Scientist: The target is a thioesterase from Alphaproteobacteria: MGPREAYRYWTAIPTRFSDNDMLGHINNVVYFRFFETVVVQFLIEQASLNWQTDPIVPFAIDIRCRFCRPLAYPAAVDAGLVIGTLGTSSVRYDIALHAAGDQAAAAVGHFVHVYVDRQTERPVPIPAPIRAVYERFLAP

The starting design is a 77-residue minibinder: DRNVELLSLAEAYEDADRVIVIVTVRHRGERWLFMSAMEKVADDRWRRDFSDEDGLRFRLHVWREDGRLRGEIEDLN

Predicted starting complex, target first:
């Protein structure tokens, strides 16, 4: 995974001066913010998720990131996702980060959500409208 | 394959029921960053297996010692 054509949803994320470390590259933990940003934007735009009011919400349980090449402010980051695994209560987003304009990925990895009841925090099935959105974005 | 090397371990979150860690490892010259919930295996001890389709397999042991979080990797390859 990594090439742009493998991913089904894209967003551009601006970088900030404070994202850079002393060596002029984006700090490694900031990559988690990029992963979270593309996932959350996808859910808001495509599934109309309301994090504050919905009774069933996704909880992040696993994020993995392999660094291929550095990213740096001021270049924007193109973040792409595709649904890699779709379970009953869980979903894995496969994610690539590219510096804007680059064909090769700067980082690849995944982000895993488990859907839970907001009050009990116990896992529950993914709501059907959201599952239908995920199905449209599955990897081939 | 080369051994997995633990580069850093930090606590992202802890409550009564769970600990979420941020861990960085090196494997075959590449860096990997994980944020994952750990499985409690005893008082002040947690464990989780990590794997990837590119051959990375390891077990992370985490424990609290003198108020500080400590970690150790067991290569599973």
């Amino acid at each position: 995974m990594g090439p742009r054509e493998a991913y089904r949803y894209w967003t551009a994320i601006p970088t900030r001066f404070s994202d850079n470390d002393m060596l002029g590259h984006i700090n490694n933990v900031v990559y988690f913010r990029f992963f979270e940003t593309v996932v959350v934007q996808f859910l808001i735009e495509q599934a109309s998720l309301n994090w504050q009011t919905d009774p069933i919400v996704p909880f992040a349980i696993d994020i993995r990131c392999r660094f291929c090449r550095p990213l740096a402010y001021p270049a924007a980051v193109d973040a792409g996702l595709v649904i890699g695994t779709l379970g009953t209560s869980s979903v894995r987003y496969d994610i690539a980060l590219h510096a804007a304009g680059d064909q090769a990925a700067a980082a690849v990895g995944h982000f895993v959500h488990v859907y839970v009841d907001r009050q009990t925090e116990r896992p529950v099935p993914i709501p059907a409208p959201i599952r239908a959105v995920y199905e449209r974005f599955l990897a081939p | 394959d080369r051994n997995v090397e633990l580069l850093s371990l930090a606590e992202a979150y802890e409550d009564a029921d769970r600990v979420i860690v941020i861990v960085t490892v090196r494997h075959r010259g590449e860096r990997w960053l994980f944020m994952s919930a750990m499985e409690k295996v005893a008082d002040d001890r947690w464990r989780r297996d990590f794997s990837d389709e590119d051959g990375l397999r390891f077990r992370l042991h985490v424990w609290r010692e003198d108020g500080r979080l400590r970690g150790e990797i067991e290569d599973l390859n």

Where do they meet?

Colleague: The binder's third strand pairs with a target strand, making backbone hydrogen bonds to the target's Ile63, Cys65 and Phe67. Binder Ile22, Leu33 and Met35 rest against target Phe32, on a neighboring helix, while the target's Asp62, Arg64 and Arg66 offer charged partners. Every structure and outcome here is computed, not measured.

Scientist: What does p.Asp52Glu + p.His61Tyr do to the binder?

Colleague: Computed binding goes up, making this the working design. On the fourth strand, Asp52 only grazes target Arg64, whereas the longer glutamate lies against it and forms a salt bridge. Position 61 has no lasting contact either way, so Glu52 is the likelier cause.

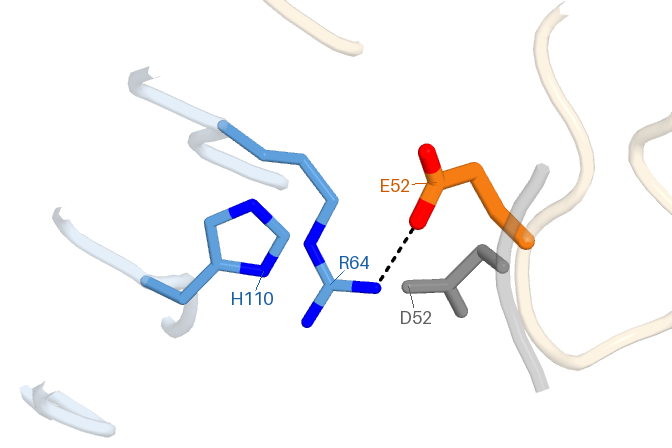
Substitution p.Asp52Glu near target Arg64 and His110, with the old side chain gray, the new one orange and target residues blue. Dashes in these pictures mark polar contacts in a single prediction; the description keeps to bonds found in a majority of the models.

Scientist: And p.Arg48Ser + p.Glu53Asp?

Colleague: That is expected to hurt. Binder Arg48 normally pairs with target Asp62, and loop residue Glu53 with target Arg64. Serine has no charge and aspartate less reach, so both bridges may suffer, though the new pose is too uncertain to tell.

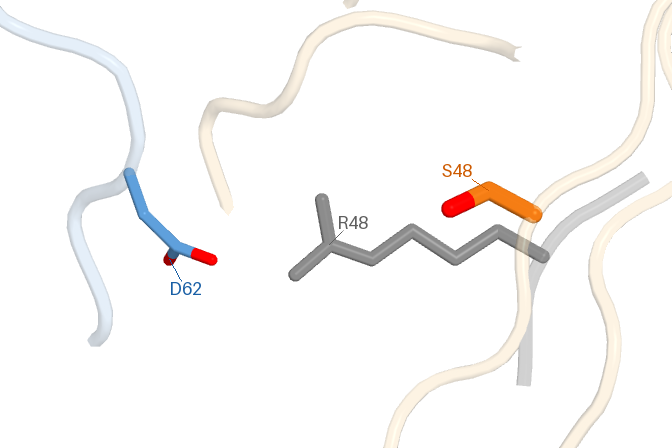
Substitution p.Arg48Ser beside target Asp62.

Scientist: What about p.Phe34Thr alone?

Colleague: Computed binding goes down sharply. Binder Phe34, on the pairing strand, lies against target Arg64. No reliable pose emerges, but small, polar threonine probably cannot cover the arginine as the ring does.

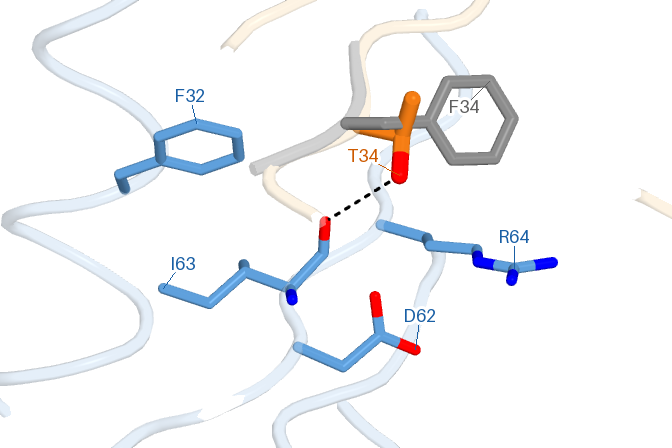
Substitution p.Phe34Thr with target Phe32, Asp62, Ile63 and Arg64.

Scientist: Then p.Phe34Met + p.Met35Val?

Colleague: The pair is expected to hurt. It removes the ring from target Arg64 and shortens the side chain that reaches target Phe32 and Ile63. With the placement unresolved, either could be responsible.

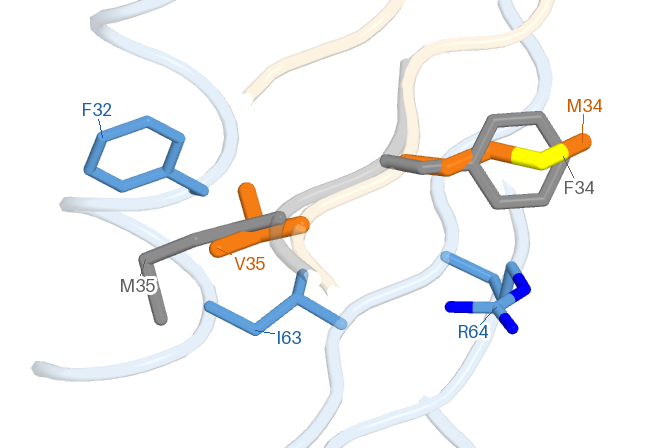
Substitutions p.Phe34Met + p.Met35Val by target Phe32, Ile63 and Arg64.

Scientist: How does p.Thr24Ser + p.Glu52Arg fare?

Colleague: Computed binding goes down a long way. Binder Thr24, on the second strand, only brushes target Asn28, but Glu52 bridges to target Arg64. I suspect repulsion between the two arginines, although there is no dependable structure to show it.

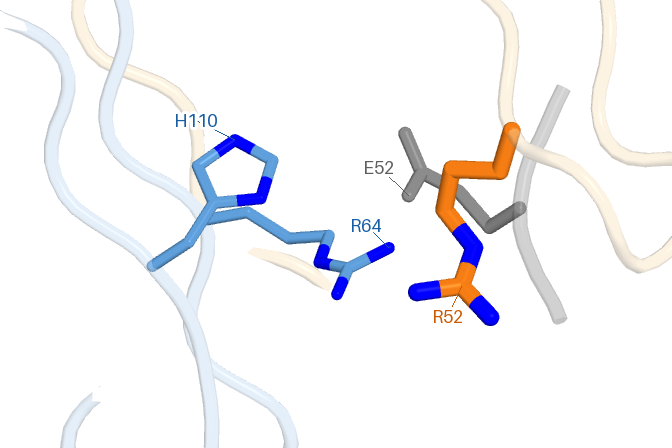
Substitution p.Glu52Arg near target Arg64 and His110.

Scientist: And p.Ser36Tyr + p.Arg48Lys?

Colleague: They are expected to hurt, and the pose is uncertain. Tyrosine may crowd the spot where binder Ser36 skims target Ile61 and Asp62. Lysine keeps the charge of Arg48 but may pair less well with that aspartate.

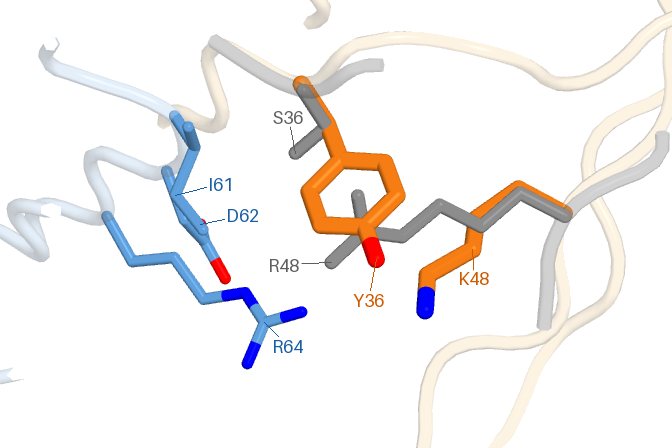
Substitutions p.Ser36Tyr + p.Arg48Lys by target Ile61, Asp62 and Arg64.

Scientist: What happens with p.Glu30Tyr + p.Phe34Val?

Colleague: Computed binding goes down. The binder gives up the acid that pairs with target Arg66 and shrinks the side chain covering target Arg64. No trustworthy pose helps separate the two effects.

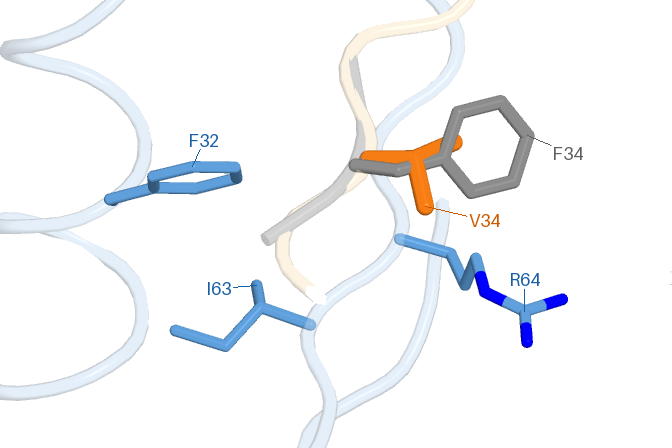
Substitution p.Phe34Val with target Phe32, Ile63 and Arg64.

Scientist: Take p.Glu30Asp + p.Leu33Gln.

Colleague: Computed binding holds about level, so the working design stands. Asp30 preserves the bridge to target Arg66. Gln33 keeps leucine's backbone bond to target Cys65 and its packing on target Phe32 and Phe67, but loses target Asn28. Binder Ile22 also slips off Phe32, at no evident net cost.

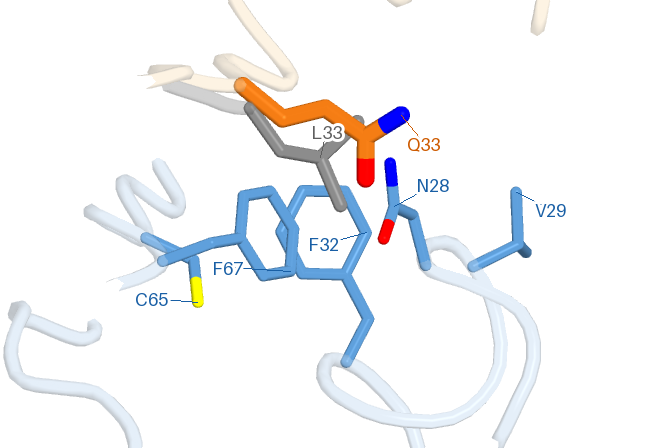
Substitution p.Leu33Gln among target Asn28, Val29, Phe32, Cys65 and Phe67.

Scientist: What of p.Met35Lys?

Colleague: It is expected to make little difference, and is not kept. Like methionine, lysine touches target Phe32 and Ile63 and bonds to the Ile63 backbone. Its long hydrocarbon stem presumably supplies similar packing.

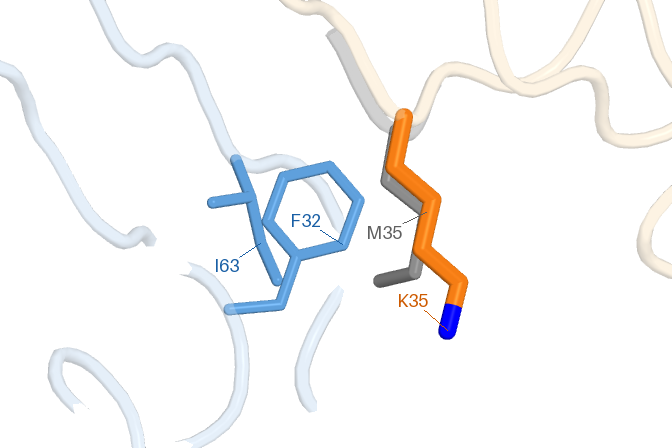
Substitution p.Met35Lys against target Phe32 and Ile63.

Scientist: And p.Ile22Gln + p.Met35Phe + p.Ala37Val?

Colleague: Together they are expected to hurt. Two binder residues touching target Phe32 change, with 22 turning polar and 35 bulky and rigid, while 37 grows beside target Ile61. Poor fit is plausible, but the pose remains unsettled.

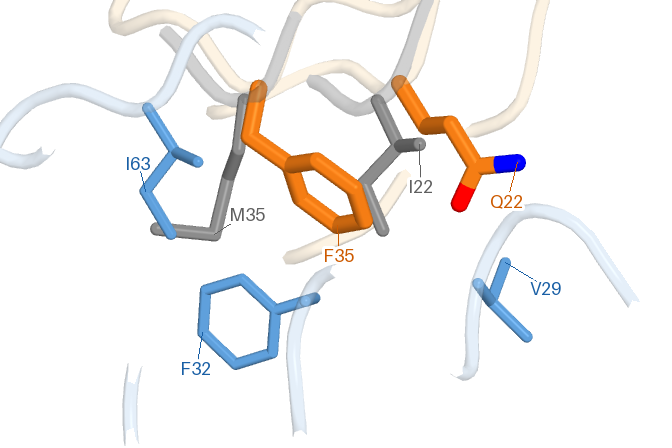
Substitutions p.Ile22Gln + p.Met35Phe near target Val29, Phe32 and Ile63.

Scientist: How about p.Leu33Pro + p.Met35Phe?

Colleague: Computed binding goes down steeply, with no convincing pose. Binder Leu33 bonds to the backbone of target Cys65. Proline lacks the amide hydrogen and distorts strands, so it probably disrupts the pairing, though Phe35 may contribute.

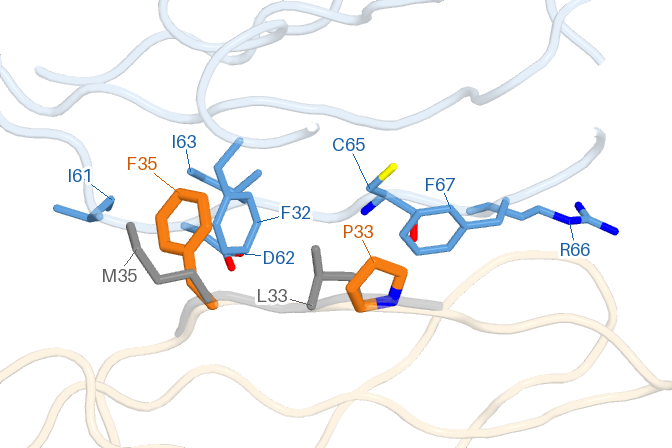
Substitutions p.Leu33Pro + p.Met35Phe, overlaid on the earlier pose, along target Phe32, Ile63, Cys65 and Phe67.

Scientist: What comes of p.Glu30Ala + p.Phe34Ile + p.Ala37Lys?

Colleague: Computed binding is essentially unchanged, and none is adopted. Ala30 loses the bridge to target Arg66, and Lys37, like alanine, scarcely meets target Ile61. Ile34 still covers target Arg64, now joined by binder Phe50, which may compensate. So a ring at 34 is not indispensable.

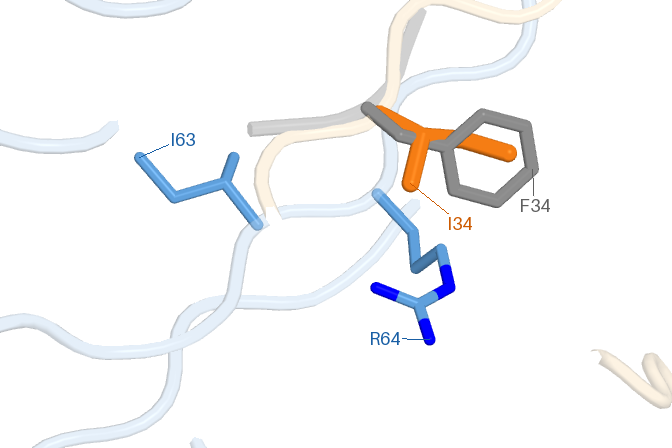
Substitution p.Phe34Ile beside target Ile63 and Arg64.

Scientist: And p.Arg31Leu + p.Trp32Tyr + p.Phe34Tyr?

Colleague: This set is expected to help, and becomes the working design. Leu31 loses arginine's hydrogen bond to target Asn28 but retains the backbone bond and packing with target Phe67. Tyr32, like tryptophan, lies on target Arg64 and Arg66, and Tyr34 adds a hydrogen bond to Arg64. In the binder's loop, Glu53 gains a bridge to target Arg92, and Asp54 switches from Arg66 to Arg64. No single substitution can take the credit.

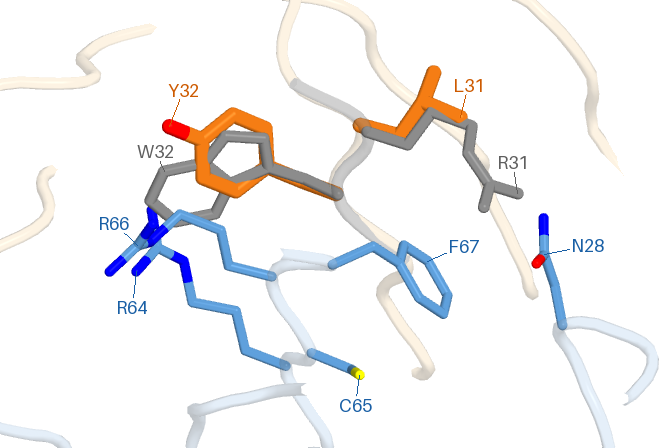
Substitutions p.Arg31Leu + p.Trp32Tyr near target Asn28, Arg64, Arg66 and Phe67.

Scientist: What about p.His27Trp + p.Met35Lys?

Colleague: Computed binding goes up, and both carry forward. Position 27, on the second strand, has no stable target contact before or after, and Lys35 repeats methionine's contacts with target Phe32 and Ile63. Lysine alone was neutral earlier, so Trp27 or the changed background may matter, but the contacts offer no explanation.

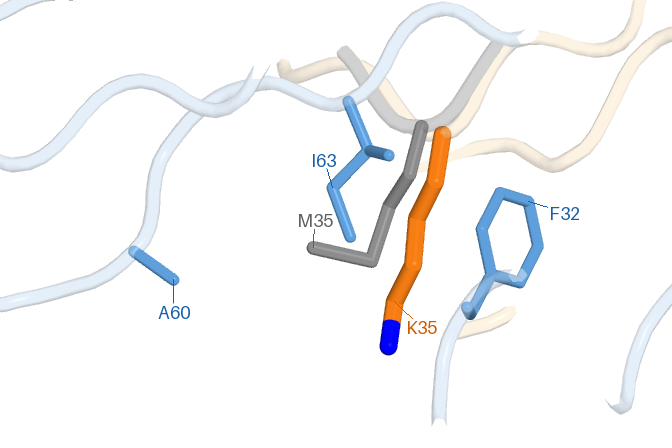
Substitution p.Met35Lys with target Phe32, Ala60 and Ile63.

Scientist: And p.Met38Ala + p.Glu39Pro?

Colleague: They are expected to help, and join the working design. Both sit farther along the third strand, where neither old nor new residues hold on to the target. An effect on the binder's own shape is possible, but only a guess.

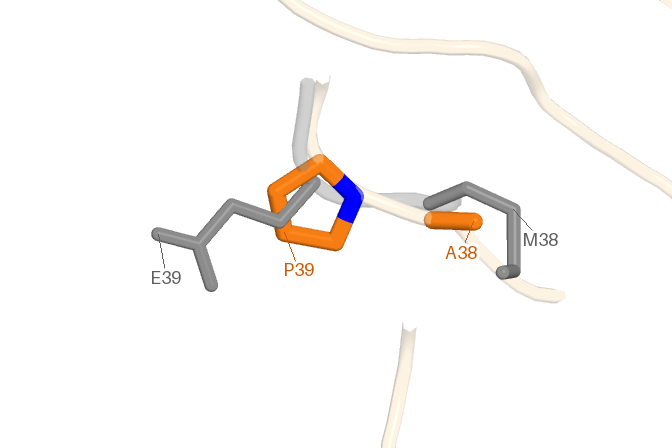
Substitutions p.Met38Ala + p.Glu39Pro, with no target residue close enough to draw.

Scientist: What does p.Lys35Gln do?

Colleague: Computed binding goes down. Glutamine keeps the contacts with target Phe32 and Ile63, though binder Ile22 loses touch with Phe32. Its shorter nonpolar stem may pack less well than lysine's or methionine's.

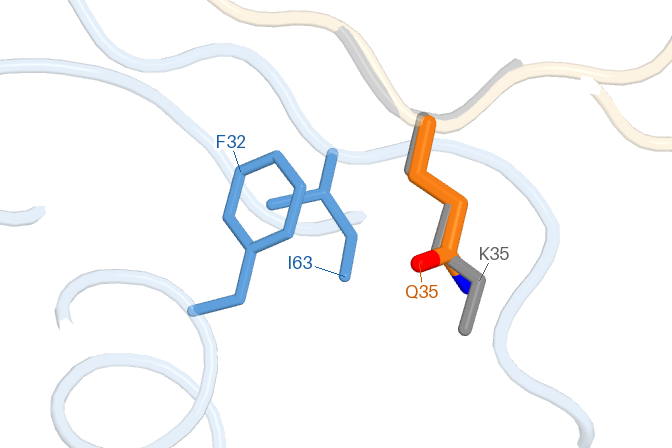
Substitution p.Lys35Gln against target Phe32 and Ile63.

Scientist: And p.Thr24Glu?

Colleague: It is expected to help, and is kept. Threonine makes no persistent contact here, while glutamate reaches target Asn28 with a hydrogen bond, a likely source of the gain. Binder Leu33 also picks up target Val29. Binder Ile22 leaves target Phe32, so that contact seems dispensable.

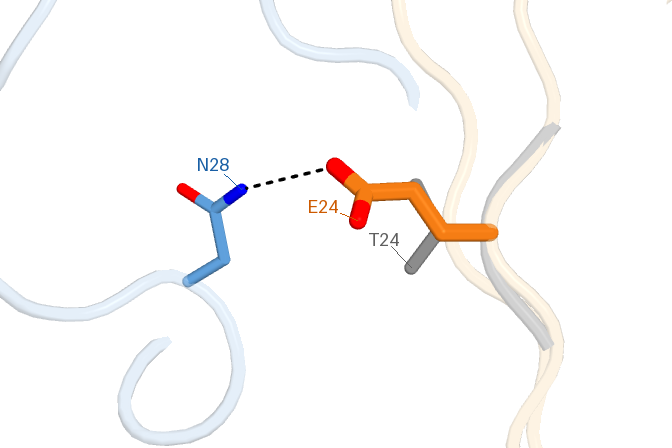
Substitution p.Thr24Glu beside target Asn28.

Scientist: Which design is best overall?

Colleague: This last one, with computed binding far above the start and a confidently predicted interface: DRNVELLSLAEAYEDADRVIVIVEVRWRGELYLYKSAAPKVADDRWRRDFSEEDGLRFRLYVWREDGRLRGEIEDLN

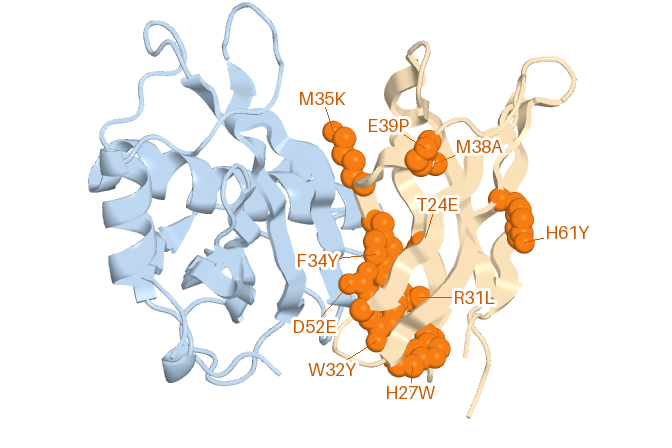
The final complex, target pale blue and binder pale orange, with side chains that differ from the start as orange spheres.

Scientist: So what does this target want from a binder?

Colleague: The predictions favor a strand whose residues 31, 33 and 35 pair with the backbone of target Phe67, Cys65 and Ile63. Leucine suits 31 and 33, and a long, flexible side chain such as lysine or methionine suits 35, against target Phe32. Tyrosines at binder 32 and 34 cover the target's Arg64 and Arg66, with acids at 30 and 52 to 54 meeting those arginines and target Arg92. Binder Ser36 and Arg48 serve target Asp62, and Glu24 reaches target Asn28.

They argue against threonine at 34 and glutamine at 35. Less certainly, since these come in combinations, they disfavor proline at 33, valine or phenylalanine at 35, bulk at 36, losing Arg48, and a positive charge at 52.